The target is a flavodoxin family protein from Oscillibacter.

Target sequence: MMKPLIVYYSFEGNTRYAALLLADALNADLLELEPVKDYPRGKASKYVFGGAAASLSAAPELKPYVFEAERYDLVILGSPVWAGRTAPPLNSFLKAHDLHQSRVAAFACSTSGNAARLLSGLEEKVGHLEATASFLDPASHQEDAKKEAARFAAELLHG

Starting minibinder sequence: SFTEEDKKELIELAESLINLIKEVDLNDKEDQDDQLNGFWNAIDAMFAIYHKELLKRFKKFRKKVKEDKELSYAERLRKTFSFLRKAKKELESQ

Backbone model:
Amino acid sequence: MMKPLIVYYSFEGNTRYAALLLADALNADLLELEPVKDYPRGKASKYVFGGAAASLSAAPELKPYVFEAERYDLVILGSPVWAGRTAPPLNSFLKAHDLHQSRVAAFACSTSGNAARLLSGLEEKVGHLEATASFLDPASHQEDAKKEAARFAAELLHG
Amino acid sequence: SFTEEDKKELIELAESLINLIKEVDLNDKEDQDDQLNGFWNAIDAMFAIYHKELLKRFKKFRKKVKEDKELSYAERLRKTFSFLRKAKKELESQ
Repeated sequence: MMKPLIVYYSFEGNTRYAALLLADALNADLLELEPVKDYPRGKASKYVFGGAAASLSAAPELKPYVFEAERYDLVILGSPVWAGRTAPPLNSFLKAHDLHQSRVAAFACSTSGNAARLLSGLEEKVGHLEATASFLDPASHQEDAKKEAARFAAELLHG
Repeated sequence: SFTEEDKKELIELAESLINLIKEVDLNDKEDQDDQLNGFWNAIDAMFAIYHKELLKRFKKFRKKVKEDKELSYAERLRKTFSFLRKAKKELESQ
């Protein structure tokens, strides 16, 4: 029996919502990454910050967490898409933990529905992704999100 | 016009960008010119939205630093950090 861990960062709740759907479908544990310093949330400020962060490939200090890799057969990575790339807290996790010998899958949440560049970049960093999922504003498109979560979970359970 | 809310938001955003510079992985050598130009474009956008005079100053700063081929990536980041910190302090004193 496979036991997955979902490691994710969520800025405005979309990625958290998708992670919860997947945790329920896969009986997975959850690890939410949190930067020590919170990010700006004003409408203009968040877009300026996201562009800046994506440009510099920043890896912020994270609030303390426990990652017991040996307890899990699969690590599922989750991130919002920021300018086609992962959000900085996920970069910090990947810098701190070498997942090349792990089974890894990934999902991303975006306002455009386009996560291809992010997911391709993650595969290069970790070596292989067993499956991927892309969610368009899942907290606001819950029927589509449930369908994509079910499809992703089925792929992981049968592949 | 430049409101107290605009000033507060600009200060917060400048601080967030300062913190991003502190978090840069200097060992990542790929595309450093593109990384820096993208970061500078975000600063341009910030000042274009909030503060036209700081935009003018930043554009002069950016041109000077870009044209100085003797500066390393780290030195360009440090100068950008100094610019943002000075701008933030000036705004806080108003």

Every structure and every change in binding described here is computed by a predictive model, not measured.

Q: What does N19->D do in the binder's first helix?

A: It leaves predicted binding about the same. N19 only grazes the target's K37, whereas aspartate rests against it and forms a salt bridge. The cost of taking both charges out of water may cancel their attraction. The starting design remains the baseline.

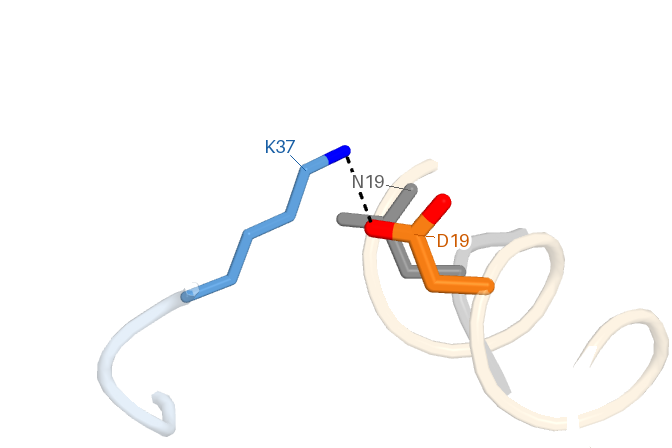
N19->D beside target K37, with the old side chain gray, the new one orange and the target blue. Each close-up shows one of several predicted models, with close polar atoms joined by dashes; the text goes by what most predictions agree on, which may be fewer bonds.

Q: How does L17->Y + E23->Q, in the same helix, fare?

A: This mutant is predicted to bind much more weakly and is dropped. L17 just brushes target F49 and A52; tyrosine presses on both and hydrogen-bonds to the backbone of target V48, while binder L13 loses contact with that valine. Q23 touches target A58 and P60 but lacks E23's backbone hydrogen bond with target A59. New salt bridges, from binder D6 to target K43 and binder D34 to target R85 and R117, do not rescue the pair.

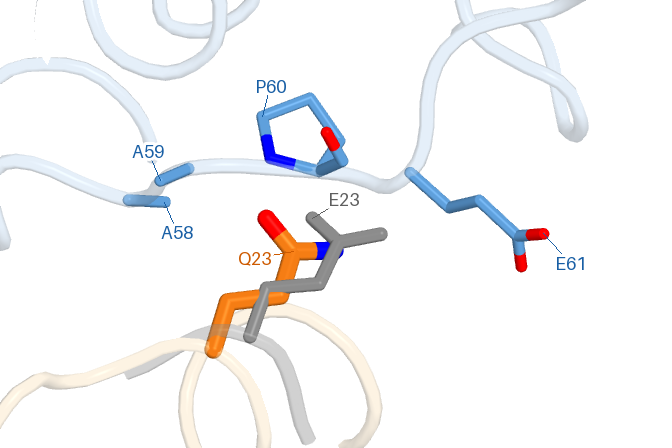
E23->Q with target A58, A59, P60 and E61.

Q: What happens with S16->D + Q35->K?

A: The pair is predicted to improve binding and becomes the baseline. In the first helix, D16 keeps serine's contact with target F49 but lets go of P40. In the second, K35 reaches target L56 as well as S55. Binder L20 also gains target L56, and binder D34 forms salt bridges with target R85 and R117, although binder E23 releases target A59 and P60. Better coverage of the nonpolar L56 may help, but neither replacement can be credited alone.

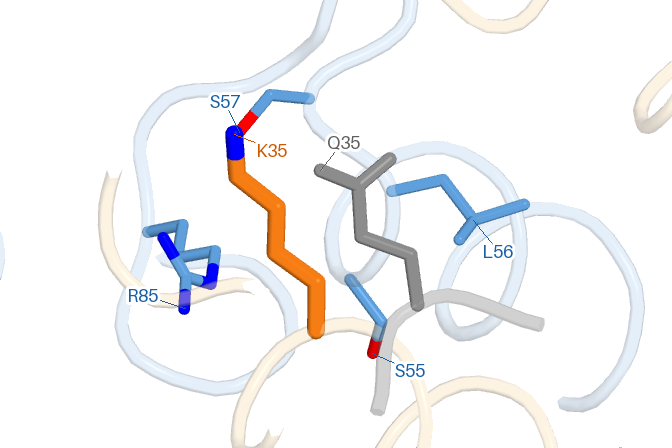
Q35->K with target S55, L56, S57 and R85.

Q: What is the effect of L13->E + K35->H?

A: It is predicted to impair binding severely, so the baseline stands. Beforehand, binder L13 lies against target S45 and V48, and binder K35 against target S55 and L56. The mutant cannot be placed reliably on the target, leaving no new contacts to interpret. A charge beside the nonpolar V48 is one plausible cause.

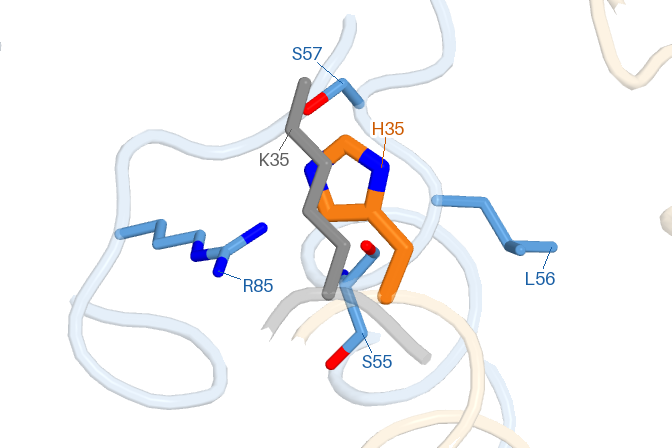
K35->H with target S55, L56, S57 and R85.

Q: What comes of R76->Q, in the fourth helix?

A: Predicted binding is essentially unchanged, and the binder keeps R76. Neither arginine nor glutamine makes lasting contact with the target, which probably explains the indifference.

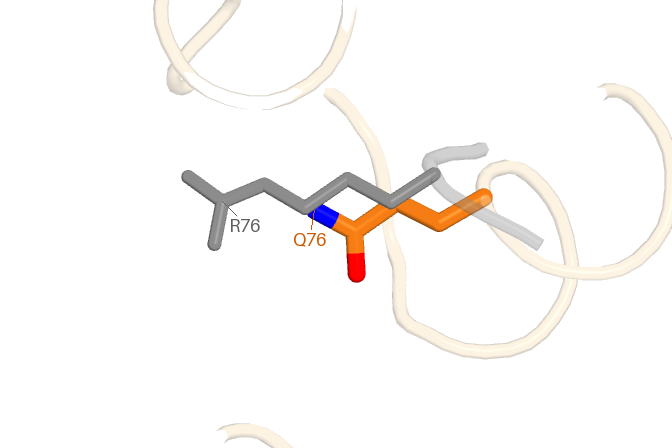
R76->Q, with no target residue near enough to draw.

Q: How about D34->Y + F39->M, in the second helix?

A: These replacements are predicted to diminish binding and are not kept. Y34 lies against target R85 and R117 and hydrogen-bonds to the backbone of A83, but gives up aspartate's salt bridges; binder D31 pairs with those arginines instead. M39 retains phenylalanine's contact with target L56 but not A52. Either the missing charge or the reduced packing could be responsible.

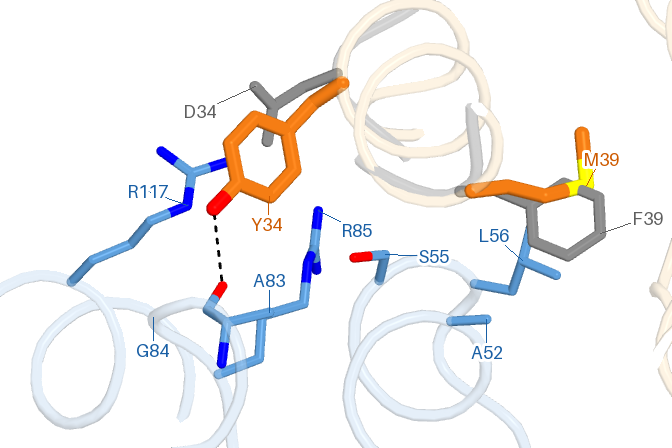
D34->Y + F39->M with target A52, L56, A83, R85 and R117.

Q: What does D16->S + K35->N do?

A: The mutant is predicted to bind more weakly, so the binder retains D16 and K35. The restored serine touches target F49, as aspartate does. The shorter N35 keeps target S55 and hydrogen-bonds to R85, but no longer reaches L56. Binder E23 regains target P60, while binder D34 loses its salt bridges to target R85 and R117, a loss that may outweigh the gains.

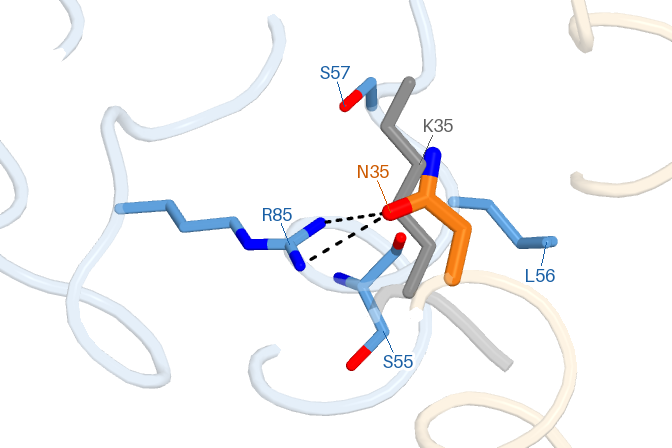
K35->N with target S55, L56, S57 and R85.

Q: How does the second helix respond to A42->S + A45->L?

A: Together they are predicted to boost binding, and both join the baseline. S42 stays against target A52 and adds a hydrogen bond to its backbone. Binder A45 has no persistent partner, but the longer leucine reaches target Y47 and V48. A small hydrogen-bond donor and extra nonpolar coverage both appear to suit this target helix, though their contributions cannot be separated.

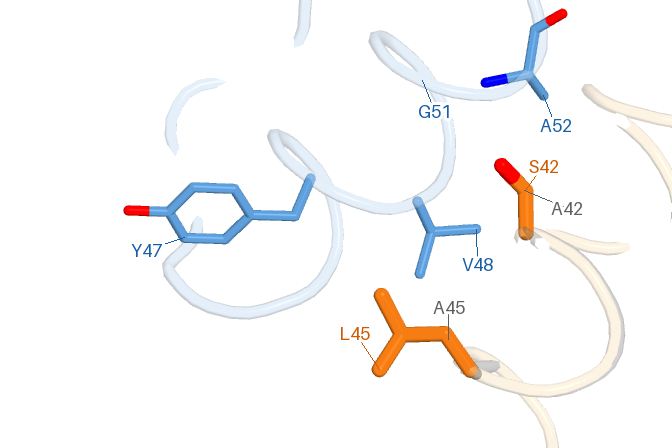
A42->S + A45->L with target Y47, V48, G51 and A52.

Q: What follows from D16->M + L20->Y?

A: The pair is predicted to diminish binding sharply and is discarded. M16 adds target Y39 and P40 to aspartate's contact with F49. Binder L20 sits on target F49, A53 and A52; tyrosine gives up A52 and extends to A58 and P88. The wider reach may come at the price of a poorer fit against the target helix.

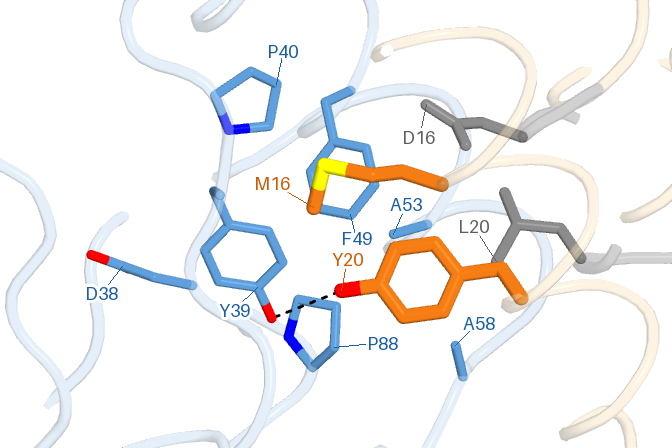
D16->M + L20->Y with target Y39, P40, F49, A53, A58 and P88.

Q: What about L20->M alone?

A: It is predicted to bind far more weakly than the baseline, so leucine stays. Both side chains touch target F49, A52 and A53, and the contacts therefore do not explain the drop. Branched leucine may fill the space more snugly than flexible methionine.

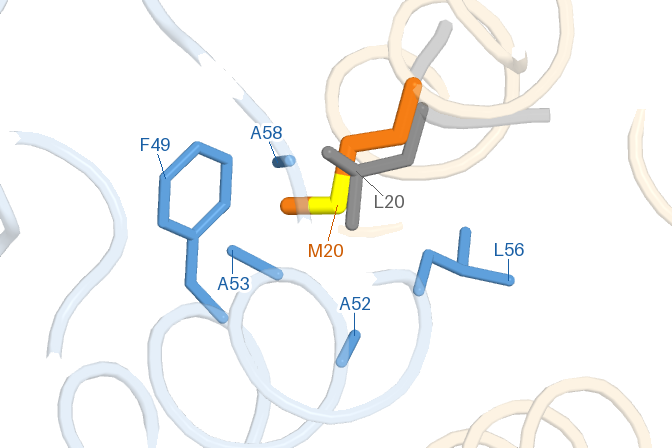
L20->M with target F49, A52, A53, L56 and A58.

Q: And L20->F?

A: This replacement is predicted to impair binding greatly and is set aside. Phenylalanine keeps target F49 and A53 but, like tyrosine, loses A52. A new salt bridge between binder D16 and target K37 does not compensate. Taken together, the mutants at binder position 20 suggest that leucine's shape matters beyond its nonpolar character.

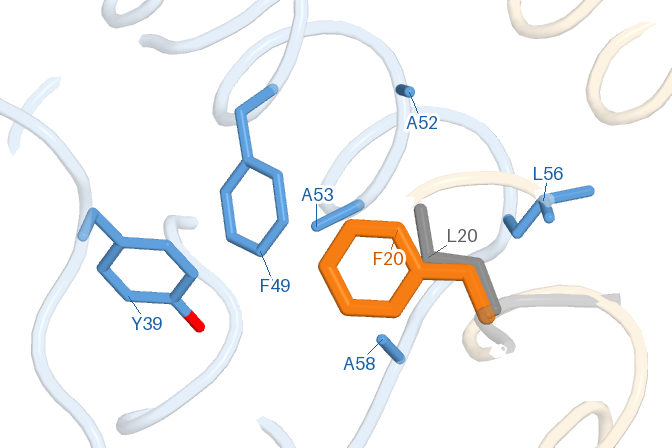
L20->F with target Y39, F49, A52, A53, L56 and A58.

Q: How does L13->N + D16->Y compare with the baseline?

A: It is predicted to bind more weakly and is not carried forward. N13 hydrogen-bonds to target S45 and touches F49, but lacks leucine's contact with V48. Y16 meets target F49, as aspartate does. Binder L17 picks up target V48, while binder L20 loses target F49. A polar group in this nonpolar patch, or the bulky ring nearby, may disturb the packing.

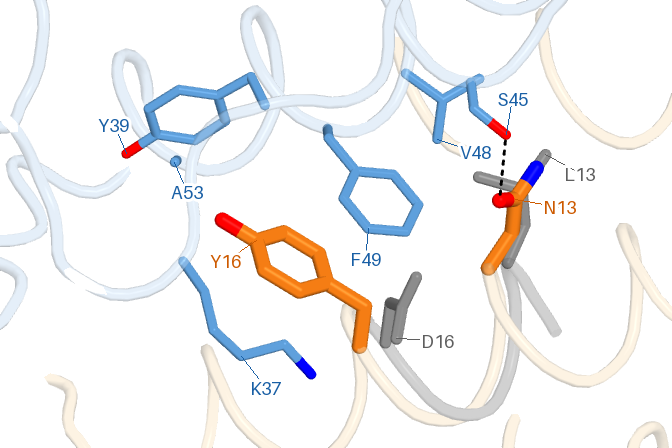
L13->N + D16->Y with target K37, S45, V48 and F49.

Q: What does F39->L change?

A: Predicted binding holds about level, and the baseline keeps F39. Leucine preserves the contact with target L56 but not A52. Binder S42 gains a hydrogen bond to the backbone of target V48, and binder D34 loses its salt bridge to target R85. An aromatic ring thus seems dispensable here.

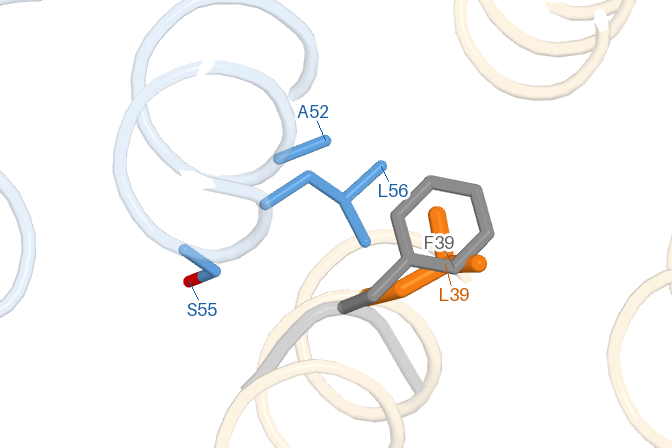
F39->L with target A52, S55 and L56.

Q: What happens with E30->Y, in the loop before the second helix?

A: The mutant is predicted to bind more tightly and becomes the baseline. Binder E30 holds a negative charge close to target E124, whereas neutral tyrosine lies against target G121 and E124. It probably both relieves repulsion and adds packing. Elsewhere, binder L17 gains target V48 and F49, binder E23 gains target A58, and binder Y50 loses target A44.

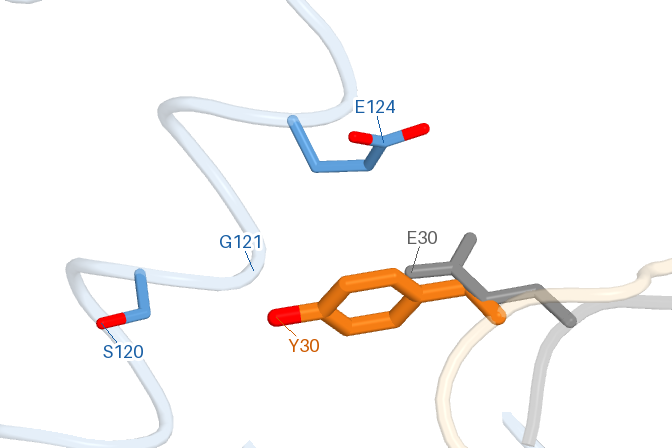
E30->Y with target S120, G121 and E124.

Q: What is the result of D34->N + K35->R?

A: The pair is predicted to diminish binding steeply and is rejected. Uncharged N34 forfeits the salt bridges to target R85 and R117 and merely skims R85. R35 keeps target S55 and hydrogen-bonds to S57, but like lysine puts positive charge near R85. Binder L17 and E23 lose their newly gained contacts. Removing the acid may leave the neighboring positive charges unbalanced.

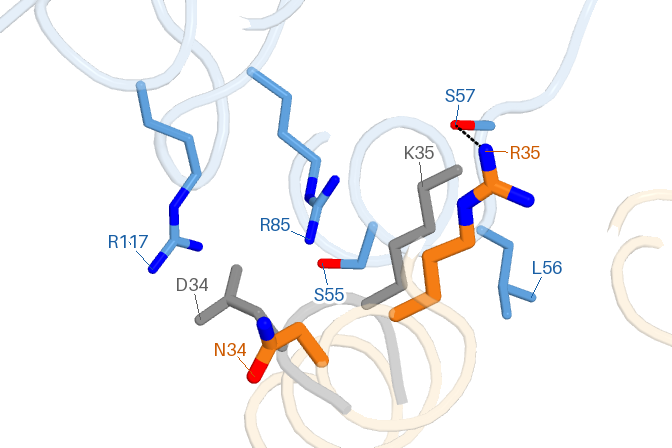
D34->N + K35->R with target S55, S57, R85 and R117.

Q: How does L17->Y + V24->L fare?

A: This mutant is predicted to bind much more weakly, leaving the baseline in place. Where L17 rests on target V48 and F49, tyrosine meets F49 and A52 and hydrogen-bonds to the V48 backbone. In the binder's loop, L24 keeps valine's contact with target L56 but loses A58. Binder E23 parts from target A58 and A59, backbone hydrogen bond included. Binder L20 and K35 gain target L56, and binder Y30 hydrogen-bonds to target E124, without making up the loss. Both Y17 mutants fare badly, suggesting that the ring shifts the helix, though it is never tested alone.

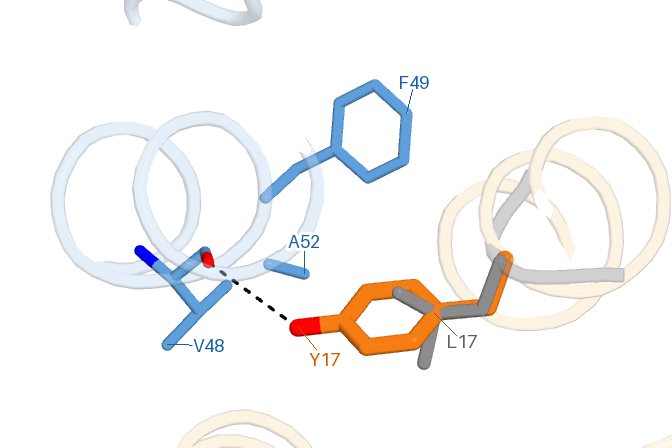
L17->Y with target V48, F49 and A52.

Q: Which design comes out best overall?

A: The one carrying S16->D + E30->Y + Q35->K + A42->S + A45->L. It is predicted to bind far more tightly than the start, with a confidently modelled interface.

Final sequence: SFTEEDKKELIELAEDLINLIKEVDLNDKYDQDDKLNGFWNSIDLMFAIYHKELLKRFKKFRKKVKEDKELSYAERLRKTFSFLRKAKKELESQ

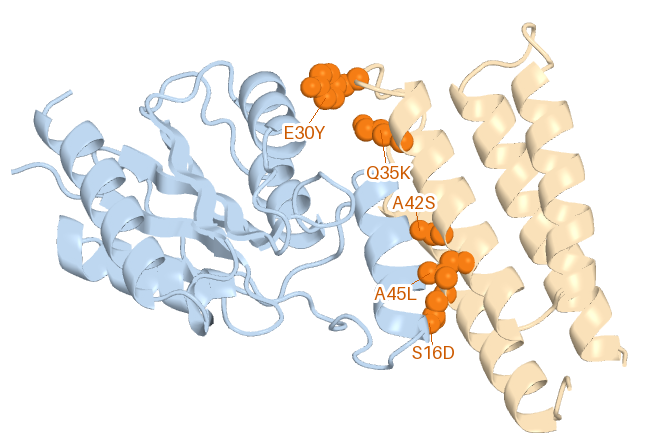
The final complex, with the target pale blue, the binder pale orange and side chains that differ from the start as orange spheres.

Q: What does this target want from a binder?

A: The predictions favor well-fitted nonpolar side chains over target V48, F49, A52, A53 and L56. Leucine at binder position 20 is the clearest preference, supported by leucines at 13, 17 and 45, valine at 24, and phenylalanine or leucine at 39. Binder S42 and the backbone of E23 add hydrogen bonds to the target backbone at A52 and A59, respectively.

Around that patch, they favor acidic binder residues facing target R85 and R117, namely D34 alongside D31, and tyrosine rather than glutamate at binder position 30, opposite target E124. Binder D16, near target K37 and F49, and binder K35, on target S55, are favored as a pair, as are binder S42 and L45.

They disfavor methionine or aromatic rings at binder position 20. On the less certain evidence of paired replacements, they also disfavor tyrosine at 17, polar or charged side chains at 13, and loss of the negative charge at 34. An extra hydrogen bond or salt bridge is not expected to make up for disturbed packing at the center.